# Side-chain swaps in a minibinder for dihydrolipoyl dehydrogenase

The target is dihydrolipoyl dehydrogenase from Bacillota.

Target sequence: METSVKGIYAIGDVTGKIQLAHVASAQGLVAASNAAGFIRTMDYAVVPGCIYTSPEIATVGLTEAEAARRGHKVKVGKFPVGANGKSMIEGEREGIIKIITDSETGKILGAHIMAPRATDMISEICVAMKLEAPVKEIADTIHPHPTVSEIIMEAAFDVEGLCIHKK

Starting binder: MHFSDDPYGFEEDAIILEAYFDEQGLSPEIRRQLRAEWEYLKGILLDLVADEEDEARRRRILRLGRRAIQQRMEQLVAQL

A model of the two together, with the target as the first chain:
């Protein structure tokens, strides 16, 4: 049983108040599960940050700079939102997505999105990270067309240098 | 006074942010936490533009991101 969960998250941090809302909800589920005789731990490495502006900003995991400081060899994929078909139809939205991966394993170390509905889209990446899926699995997953979420697929392709029209 | 090497405008933003904290009468502890969040968000934005070769896109992303960070700081203060 992981007993340190109760002491890790001292609430008094004003900067994390909104971020802590979805963490606090997950912590409540863990506490209820433990009270019912089940053991559940949160994976704190995969906690998204969300900023509800226009465009939205959503982020999870490491920045490229932080990954480098930790000694990772990284590959990065990017895609501009303005090149996305759905965004162009809806009035040419500004933004960008960046996916940072471990170059040896292909695992996602972090992702950062500035886009319409970025906070709705970040969970796809969170699930992939939780499962330790190589970024290739995102690139190989059919994304519906036309959607803004296709930018995730395009950024995943770009990690391997396969995106033809990113510029 | 600003240094001539503030190409992204973050030093100017920091000055404006501290003046905002003064206007709101925020405690040193609250300011420390808000500065940590600001530095985190600045890091995200810098990372998004770090290797962007299209100068016009880089400037647009910086402009949008700096505005978003300012809005986030105001939202956090409003929740105090």
């Amino acid at each position: 049983m992981e007993t340190s969960v109760k002491g890790i998250y001292a609430i008094g941090d004003v900067t994390g108040k909104i971020q802590l809302a979805h963490v606090a909800s997950a912590q409540g589920l863990v506490a209820a599960s433990n009270a019912a005789g089940f053991i559940r731990t949160m994976d704190y490495a995969v906690v998204p940050g969300c900023i509800y502006t226009s465009p939205e900003i959503a982020t999870v995991g490491l920045t490229e700079a932080e990954a480098a400081r930790r000694g990772h060899k990284v590959k990065v994929g990017k895609f501009p939102v303005g090149a996305n078909g759905k965004s162009m139809i809806e009035g040419e939205r500004e933004g960008i997505i960046k996916i940072i991966t471990d170059s040896e394993t292909g695992k996602i170390l972090g992702a950062h999105i500035m886009a319409p509905r970025a906070t709705d889209m970040i969970s796809e990446i969170c699930v992939a990270m939780k499962l330790e899926a190589p970024v290739k699995e995102i690139a190989d997953t059919i994304h519906p067309h036309p959607t803004v979420s296709e930018i995730i697929m395009e950024a995943a392709f770009d990690v391997e240098g396969l995106c033809i029209h990113k510029k | 006074m600003h240094f001539s090497d503030d190409p992204y405008g973050f030093e100017e933003d920091a000055i404006i942010l501290e003046a905002y904290f003064d206007e709101q009468g925020l405690s040193p502890e609250i300011r420390r936490q808000l500065r940590a969040e600001w530095e985190y968000l600045k890091g995200i934005l810098l990372d998004l533009v770090a290797d962007e070769e299209d100068e016009a896109r880089r400037r647009r992303i910086l402009r949008l991101g700096r505005r978003a960070i300012q809005q986030r700081m105001e939202q956090l203060v409003a929740q105090l």

Every structure here, and every gain, loss or tie in binding, is computed rather than measured.

## Round 1: Q33E+A50R

Does predicted binding go down after Q33E+A50R in the binder?

Result: No, it goes up, and both swaps are kept. In a binder loop, A50 has no lasting contact, whereas R50 forms a salt bridge with target E64 and a backbone hydrogen bond to target K78. On helix 2, Q33E gives up contacts with target G12 and V14. The new charge pair is the likelier benefit, though neither swap is tested alone.

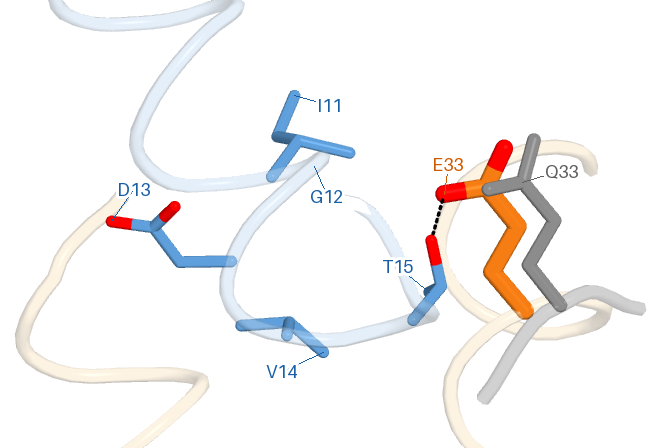
Q33E beside target I11 to T15, with the old side chain gray, the new one orange and target residues blue. Here and below, any dashes link polar atoms that lie close in one sampled model; the text follows the consensus of the predictions, so the two can differ.

## Round 2: L48M+I61M

Is a colleague right to expect L48M+I61M to bind more poorly than the best design so far?

Result: Yes, predicted binding is far weaker, so both are dropped. Binder L48 and I61 both rest against target I96. M48 extends to target I113 and M114, M61 loses target M114, and the binder shifts. Flexible methionines may fit this patch less well than branched side chains.

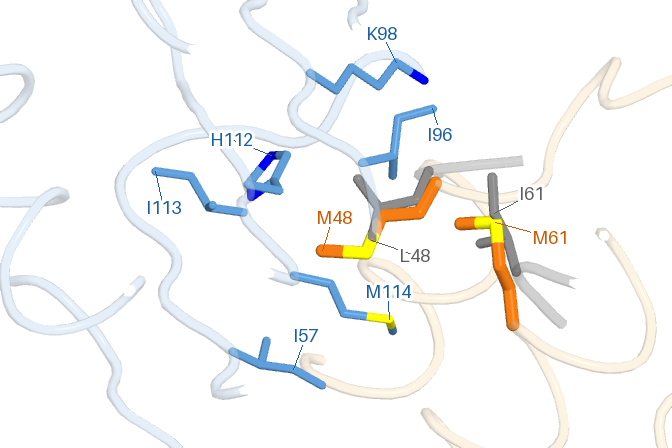
L48M+I61M with target I96, H112, I113 and M114.

## Round 3: I30L+L41E+L76I

Would ordering I30L+L41E+L76I give a better predicted binder?

Result: No, a far worse one, which is set aside. Binder I30, L41 and L76 originally touch target I11, I51 and V14, respectively. The variant cannot be placed reliably, but a charge facing nonpolar target I51 is a plausible cause.

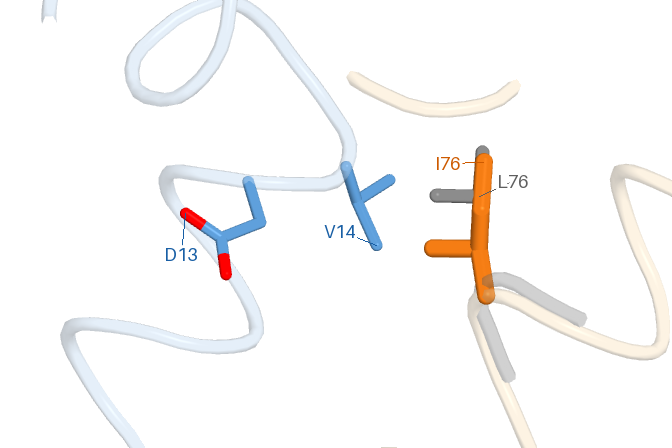
L76I overlaid on the earlier pose, near target D13 and V14.

## Round 4: E33D+I44T+A68V

Does modelled binding fall after E33D+I44T+A68V?

Result: Yes, it falls, and the set is discarded. On helix 3, V68 settles against target T53, P55 and I57, which alanine only grazes. On helix 2, position 33 stays marginal, while I44T loses contact with target H112. The smaller, polar threonine may cost more than valine adds.

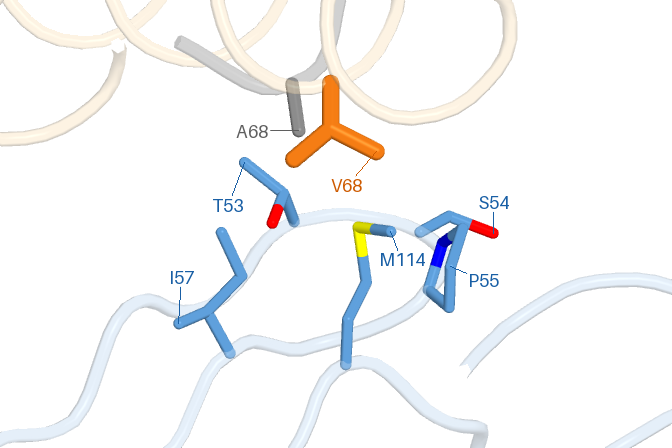
A68V with target T53, P55 and I57.

## Round 5: E33D+L48R

Is it true that E33D+L48R is predicted to bind more poorly?

Result: Yes, far more poorly, and neither swap stays. No dependable arrangement of the complex emerges. Binder E33 makes little contact beforehand, so suspicion falls on putting charged arginine where L48 meets target I96 and H112.

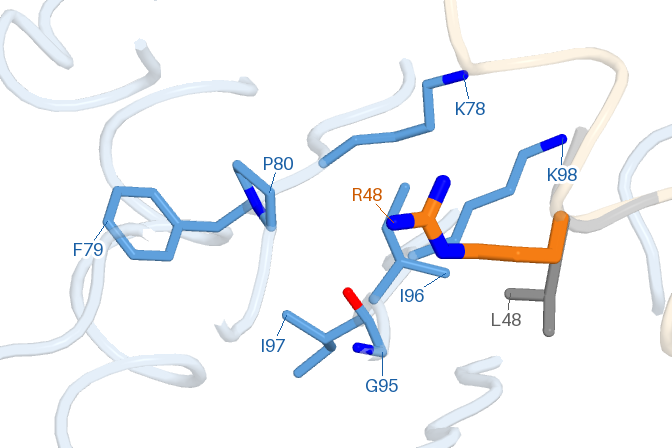
L48R overlaid on the earlier pose, near target K78, I96 and K98.

## Round 6: E37I+I61E+Q79I

Would E37I+I61E+Q79I be expected to beat the best design so far?

Result: No, it is predicted to be much worse and is dropped. Its placement is uncertain. Binder E37 and Q79 only brush the target beforehand, but I61 lies against target I96 and M114, a greasy surface that probably suits glutamate poorly.

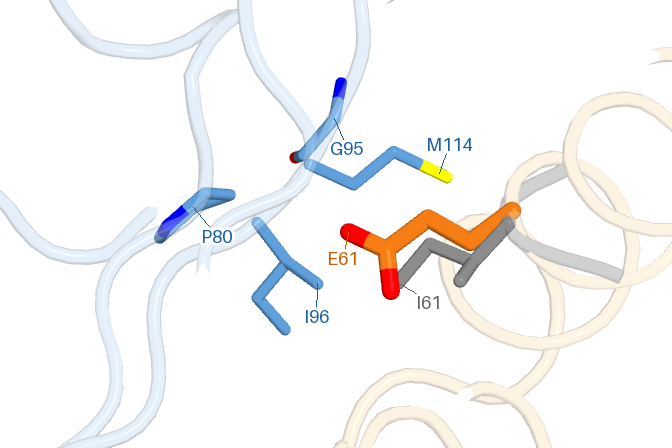
I61E overlaid on the earlier pose, near target I96 and M114.

## Round 7: E33P+Y40Q+L76A

Does predicted binding weaken with E33P+Y40Q+L76A?

Result: No, it stays about level, and the swaps are not adopted. Binder P33 and Q40 replace glancing contacts with packing against target V14 and I11, respectively. A76 still reaches target V14, as leucine does. This part of the interface appears tolerant.

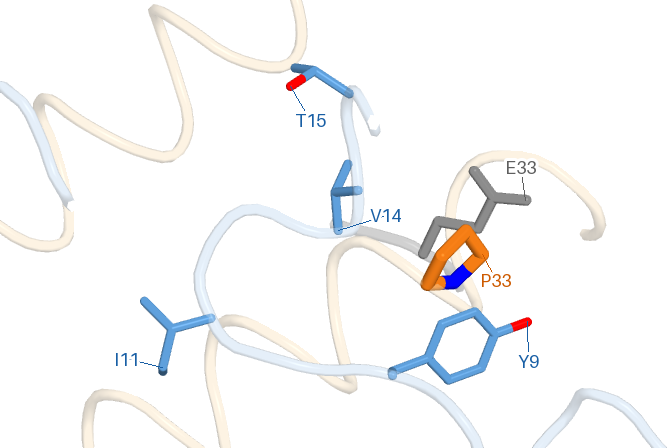
E33P with target I11, V14 and T15.

## Round 8: A14E+R57Q+A68V

A colleague expects weaker binding from A14E+R57Q+A68V; does the prediction agree?

Result: No, predicted binding is stronger, and all three carry forward. Binder V68 again fills in against target T53, P55 and I57, while L64 gains target P55 and M114. R57Q loosens contact with target P80, and position 14 on helix 1 stays off the interface. Valine's added nonpolar bulk plausibly helps, although round 4 shows that it guarantees no gain.

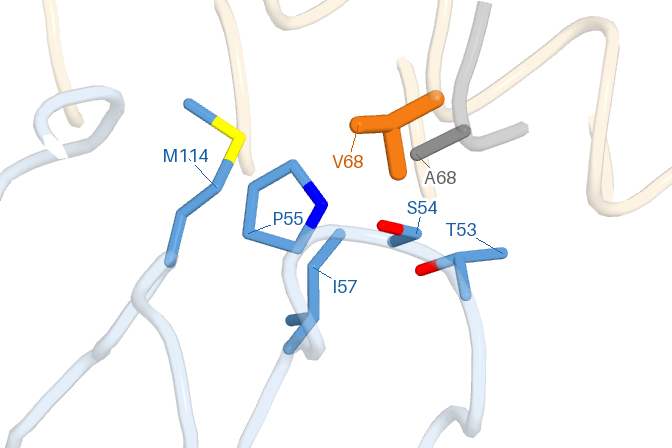
A68V with target T53, P55, I57 and M114.

## Round 9: D47W+R72K

Would choosing D47W+R72K give a better predicted binder?

Result: No, a far worse one, and both are discarded. On helix 2, D47 makes a salt bridge with target K98 and a hydrogen bond to the backbone of target E64. Bulky, neutral tryptophan loses both, despite reaching target I100 and H112. R72K weakens packing against target I51 and T53, and the binder moves. Either swap could be responsible.

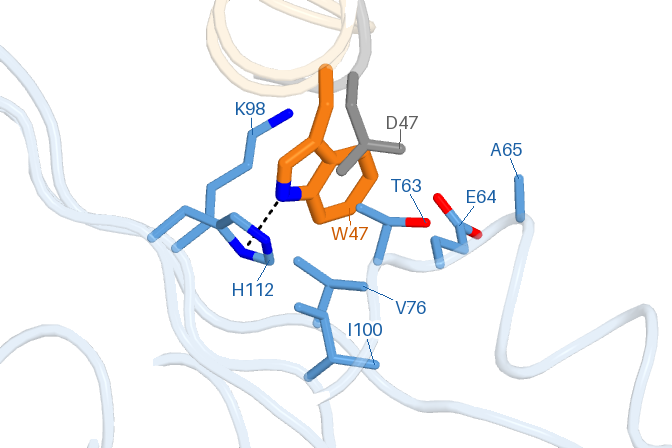
D47W with target E64, K98, I100 and H112.

## Round 10: Y8E+A19R

Does computed binding drop after Y8E+A19R?

Result: No, it rises, and both swaps are kept. Neither binder position 8, in a loop, nor 19, on helix 1, holds a target contact before or after. Elsewhere, binder I61 gains target G95 and binder R72 loses target T53. These contacts do not explain the improvement.

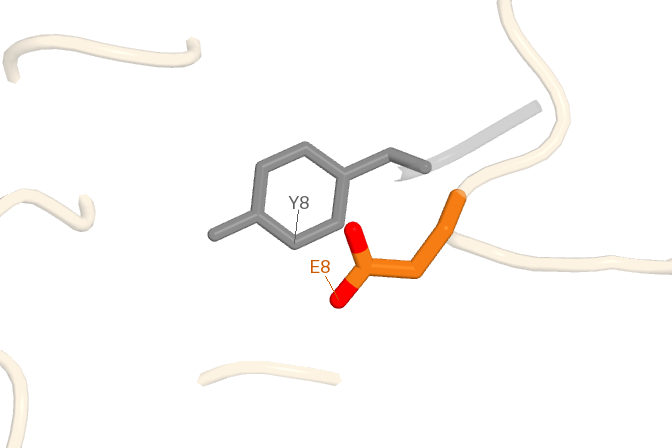
Y8E, with no target residue near enough to draw.

## Round 11: D47Q+R72Y

Is D47Q+R72Y predicted to bind more poorly, as a colleague thinks?

Result: Yes, and the pair is dropped. Binder Y72 keeps target I51 and adds T53. Q47 still hydrogen-bonds to the backbone of target E64 but cannot form the salt bridge with target K98. Aspartate's charge may be worth keeping even beside the target's acidic E64.

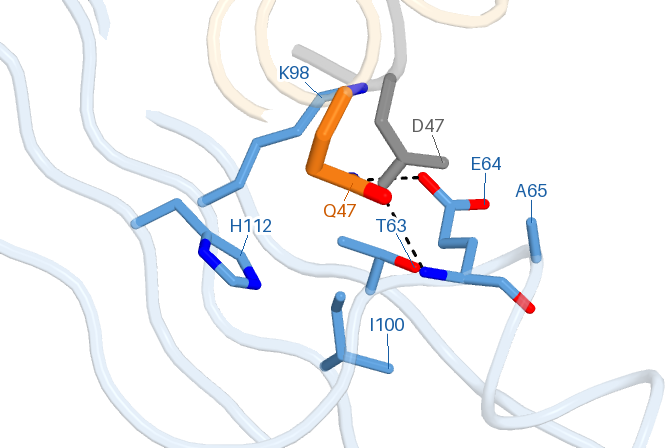
D47Q with target E64, A65 and K98.

## Round 12: I44K+L48F

Would ordering I44K+L48F improve predicted binding?

Result: No, it is much worse, so neither stays. I44K trades packing against target H112 for a hydrogen bond to target T59, while binder Y40 loses its own bond to that threonine. F48 keeps leucine's packing partners and adds target K98, I113 and M114, but loses the backbone hydrogen bond to target K78. The ring may be too bulky, or the lysine poorly accommodated.

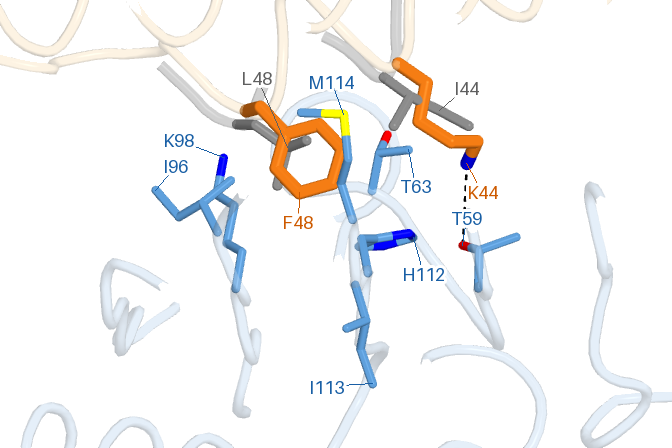
I44K+L48F with target T59, I96, K98 and H112.

## Round 13: L34Q+D47N+E52Q

Does predicted binding decline with L34Q+D47N+E52Q?

Result: Yes, it declines, and the set is rejected. D47N and the loop swap E52Q remove salt bridges to target K98 and K78, respectively. L34Q on helix 2 loses target I11, and the binder shifts. Neutral amides seem poor substitutes for the acids, though lost packing may also matter.

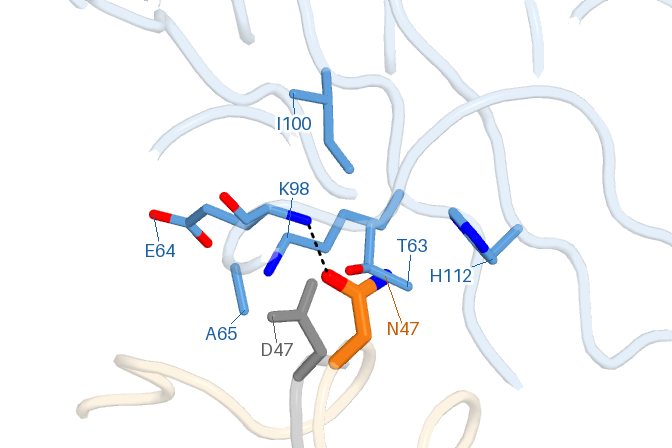
D47N with target E64, K98 and H112.

## Round 14: L64N+R67I

Is it true that L64N+R67I has weaker modelled binding than the best design so far?

Result: Yes, far weaker, and both are dropped. On helix 3, N64 hydrogen-bonds to target E94 but gives up leucine's packing against target P55 and M114. R67I removes a salt bridge to that same E94. One hydrogen bond apparently cannot repay these losses.

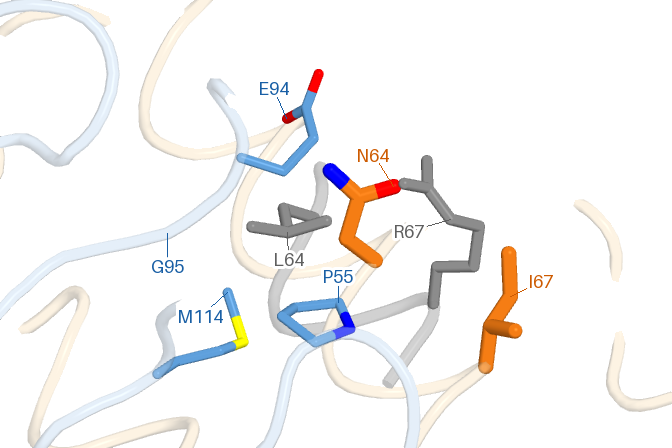
L64N+R67I with target P55, E94 and M114.

## Round 15: E33Q+E52D

Would E33Q+E52D give a better predicted binder?

Result: No, an equivalent one, which is not adopted. Binder D52 preserves the salt bridge to target K78, suggesting that either acid serves. E33Q loses a hydrogen bond to the backbone of target G12 with no evident net cost.

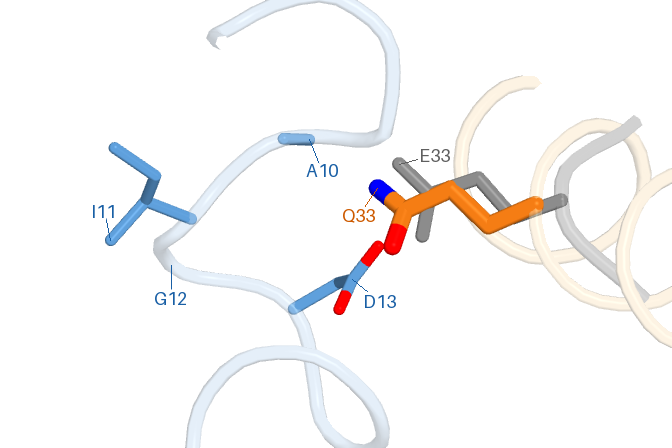
E33Q with target I11, G12 and D13.

## Round 16: L34F+R72I

Does computed binding go down after L34F+R72I?

Result: Yes, sharply, and neither is kept. Beforehand, binder L34 touches target I11 and binder R72 touches target I51. A larger ring or a shorter, branched chain may spoil those fits, but the modelled complex is too uncertain to tell.

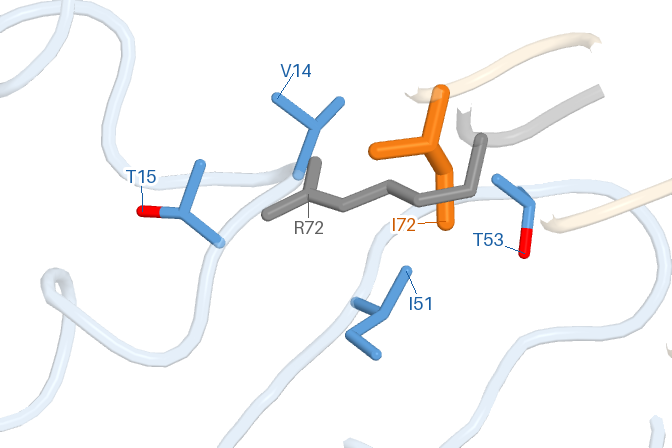
R72I overlaid on the earlier pose, near target I51 and T53.

## Round 17: Q57S+Q79W

Is a colleague right to predict poorer binding for Q57S+Q79W?

Result: No, predicted binding is comparable, and the best design so far stands. On helix 3, Q57S loses a faint contact with target P80, while Q79W goes from skimming target V14 to resting on target K6 and A10. The added aromatic contact brings no apparent net gain.

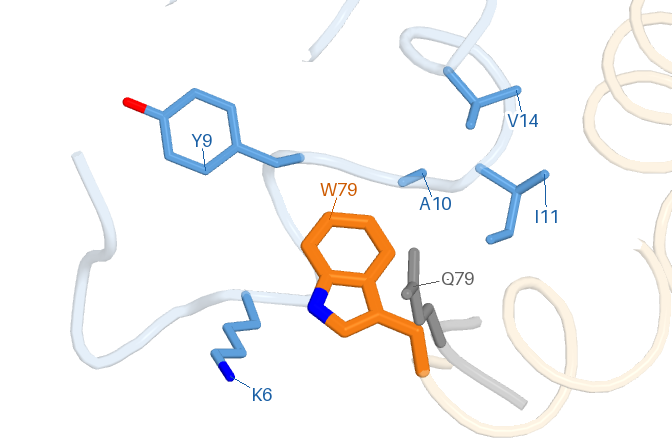
Q79W with target K6, A10 and V14.

## The design with Y8E+A14E+A19R+Q33E+A50R+R57Q+A68V

The overall best design comes from round 10 and is predicted to bind far better than the start, with a confidently modelled interface.

Final binder: MHFSDDPEGFEEDEIILERYFDEQGLSPEIRRELRAEWEYLKGILLDLVRDEEDEAQRRRILRLGRRVIQQRMEQLVAQL

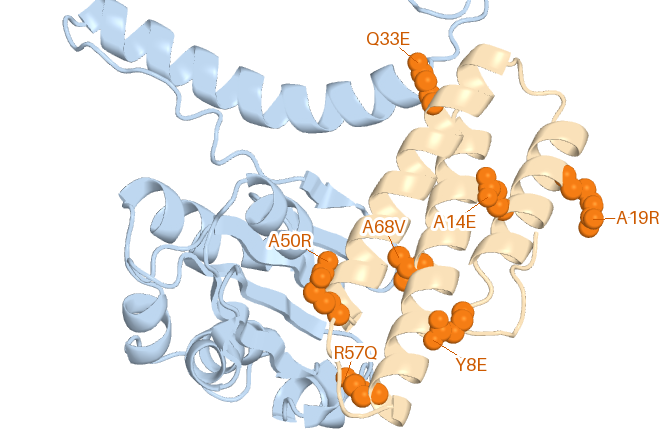
The final complex, with the target pale blue, the binder pale orange and side chains that differ from the start as orange spheres.

## What this target wants

Because the swaps come in groups, preferences at single positions are inferred. The predictions favor medium-sized, branched nonpolar side chains on binder helices 2 and 3. Binder L41 meets target I51, binder I44, L48 and I61 cover the target patch around I96 and H112, and binder L64 and V68 surround target P55.

They also favor complementary charges: binder D47 for target K98, either acid at binder 52 for target K78, and binder R50 and R67 for target E64 and E94. Binder L34 and R72 are best retained, while positions 33, 40, 57, 76 and 79 appear more forgiving.

The predictions disfavor designs that put charged or polar residues into the nonpolar patch, replace binder L48 with something longer or bulkier, or remove the salt bridges, even when new contacts appear in exchange.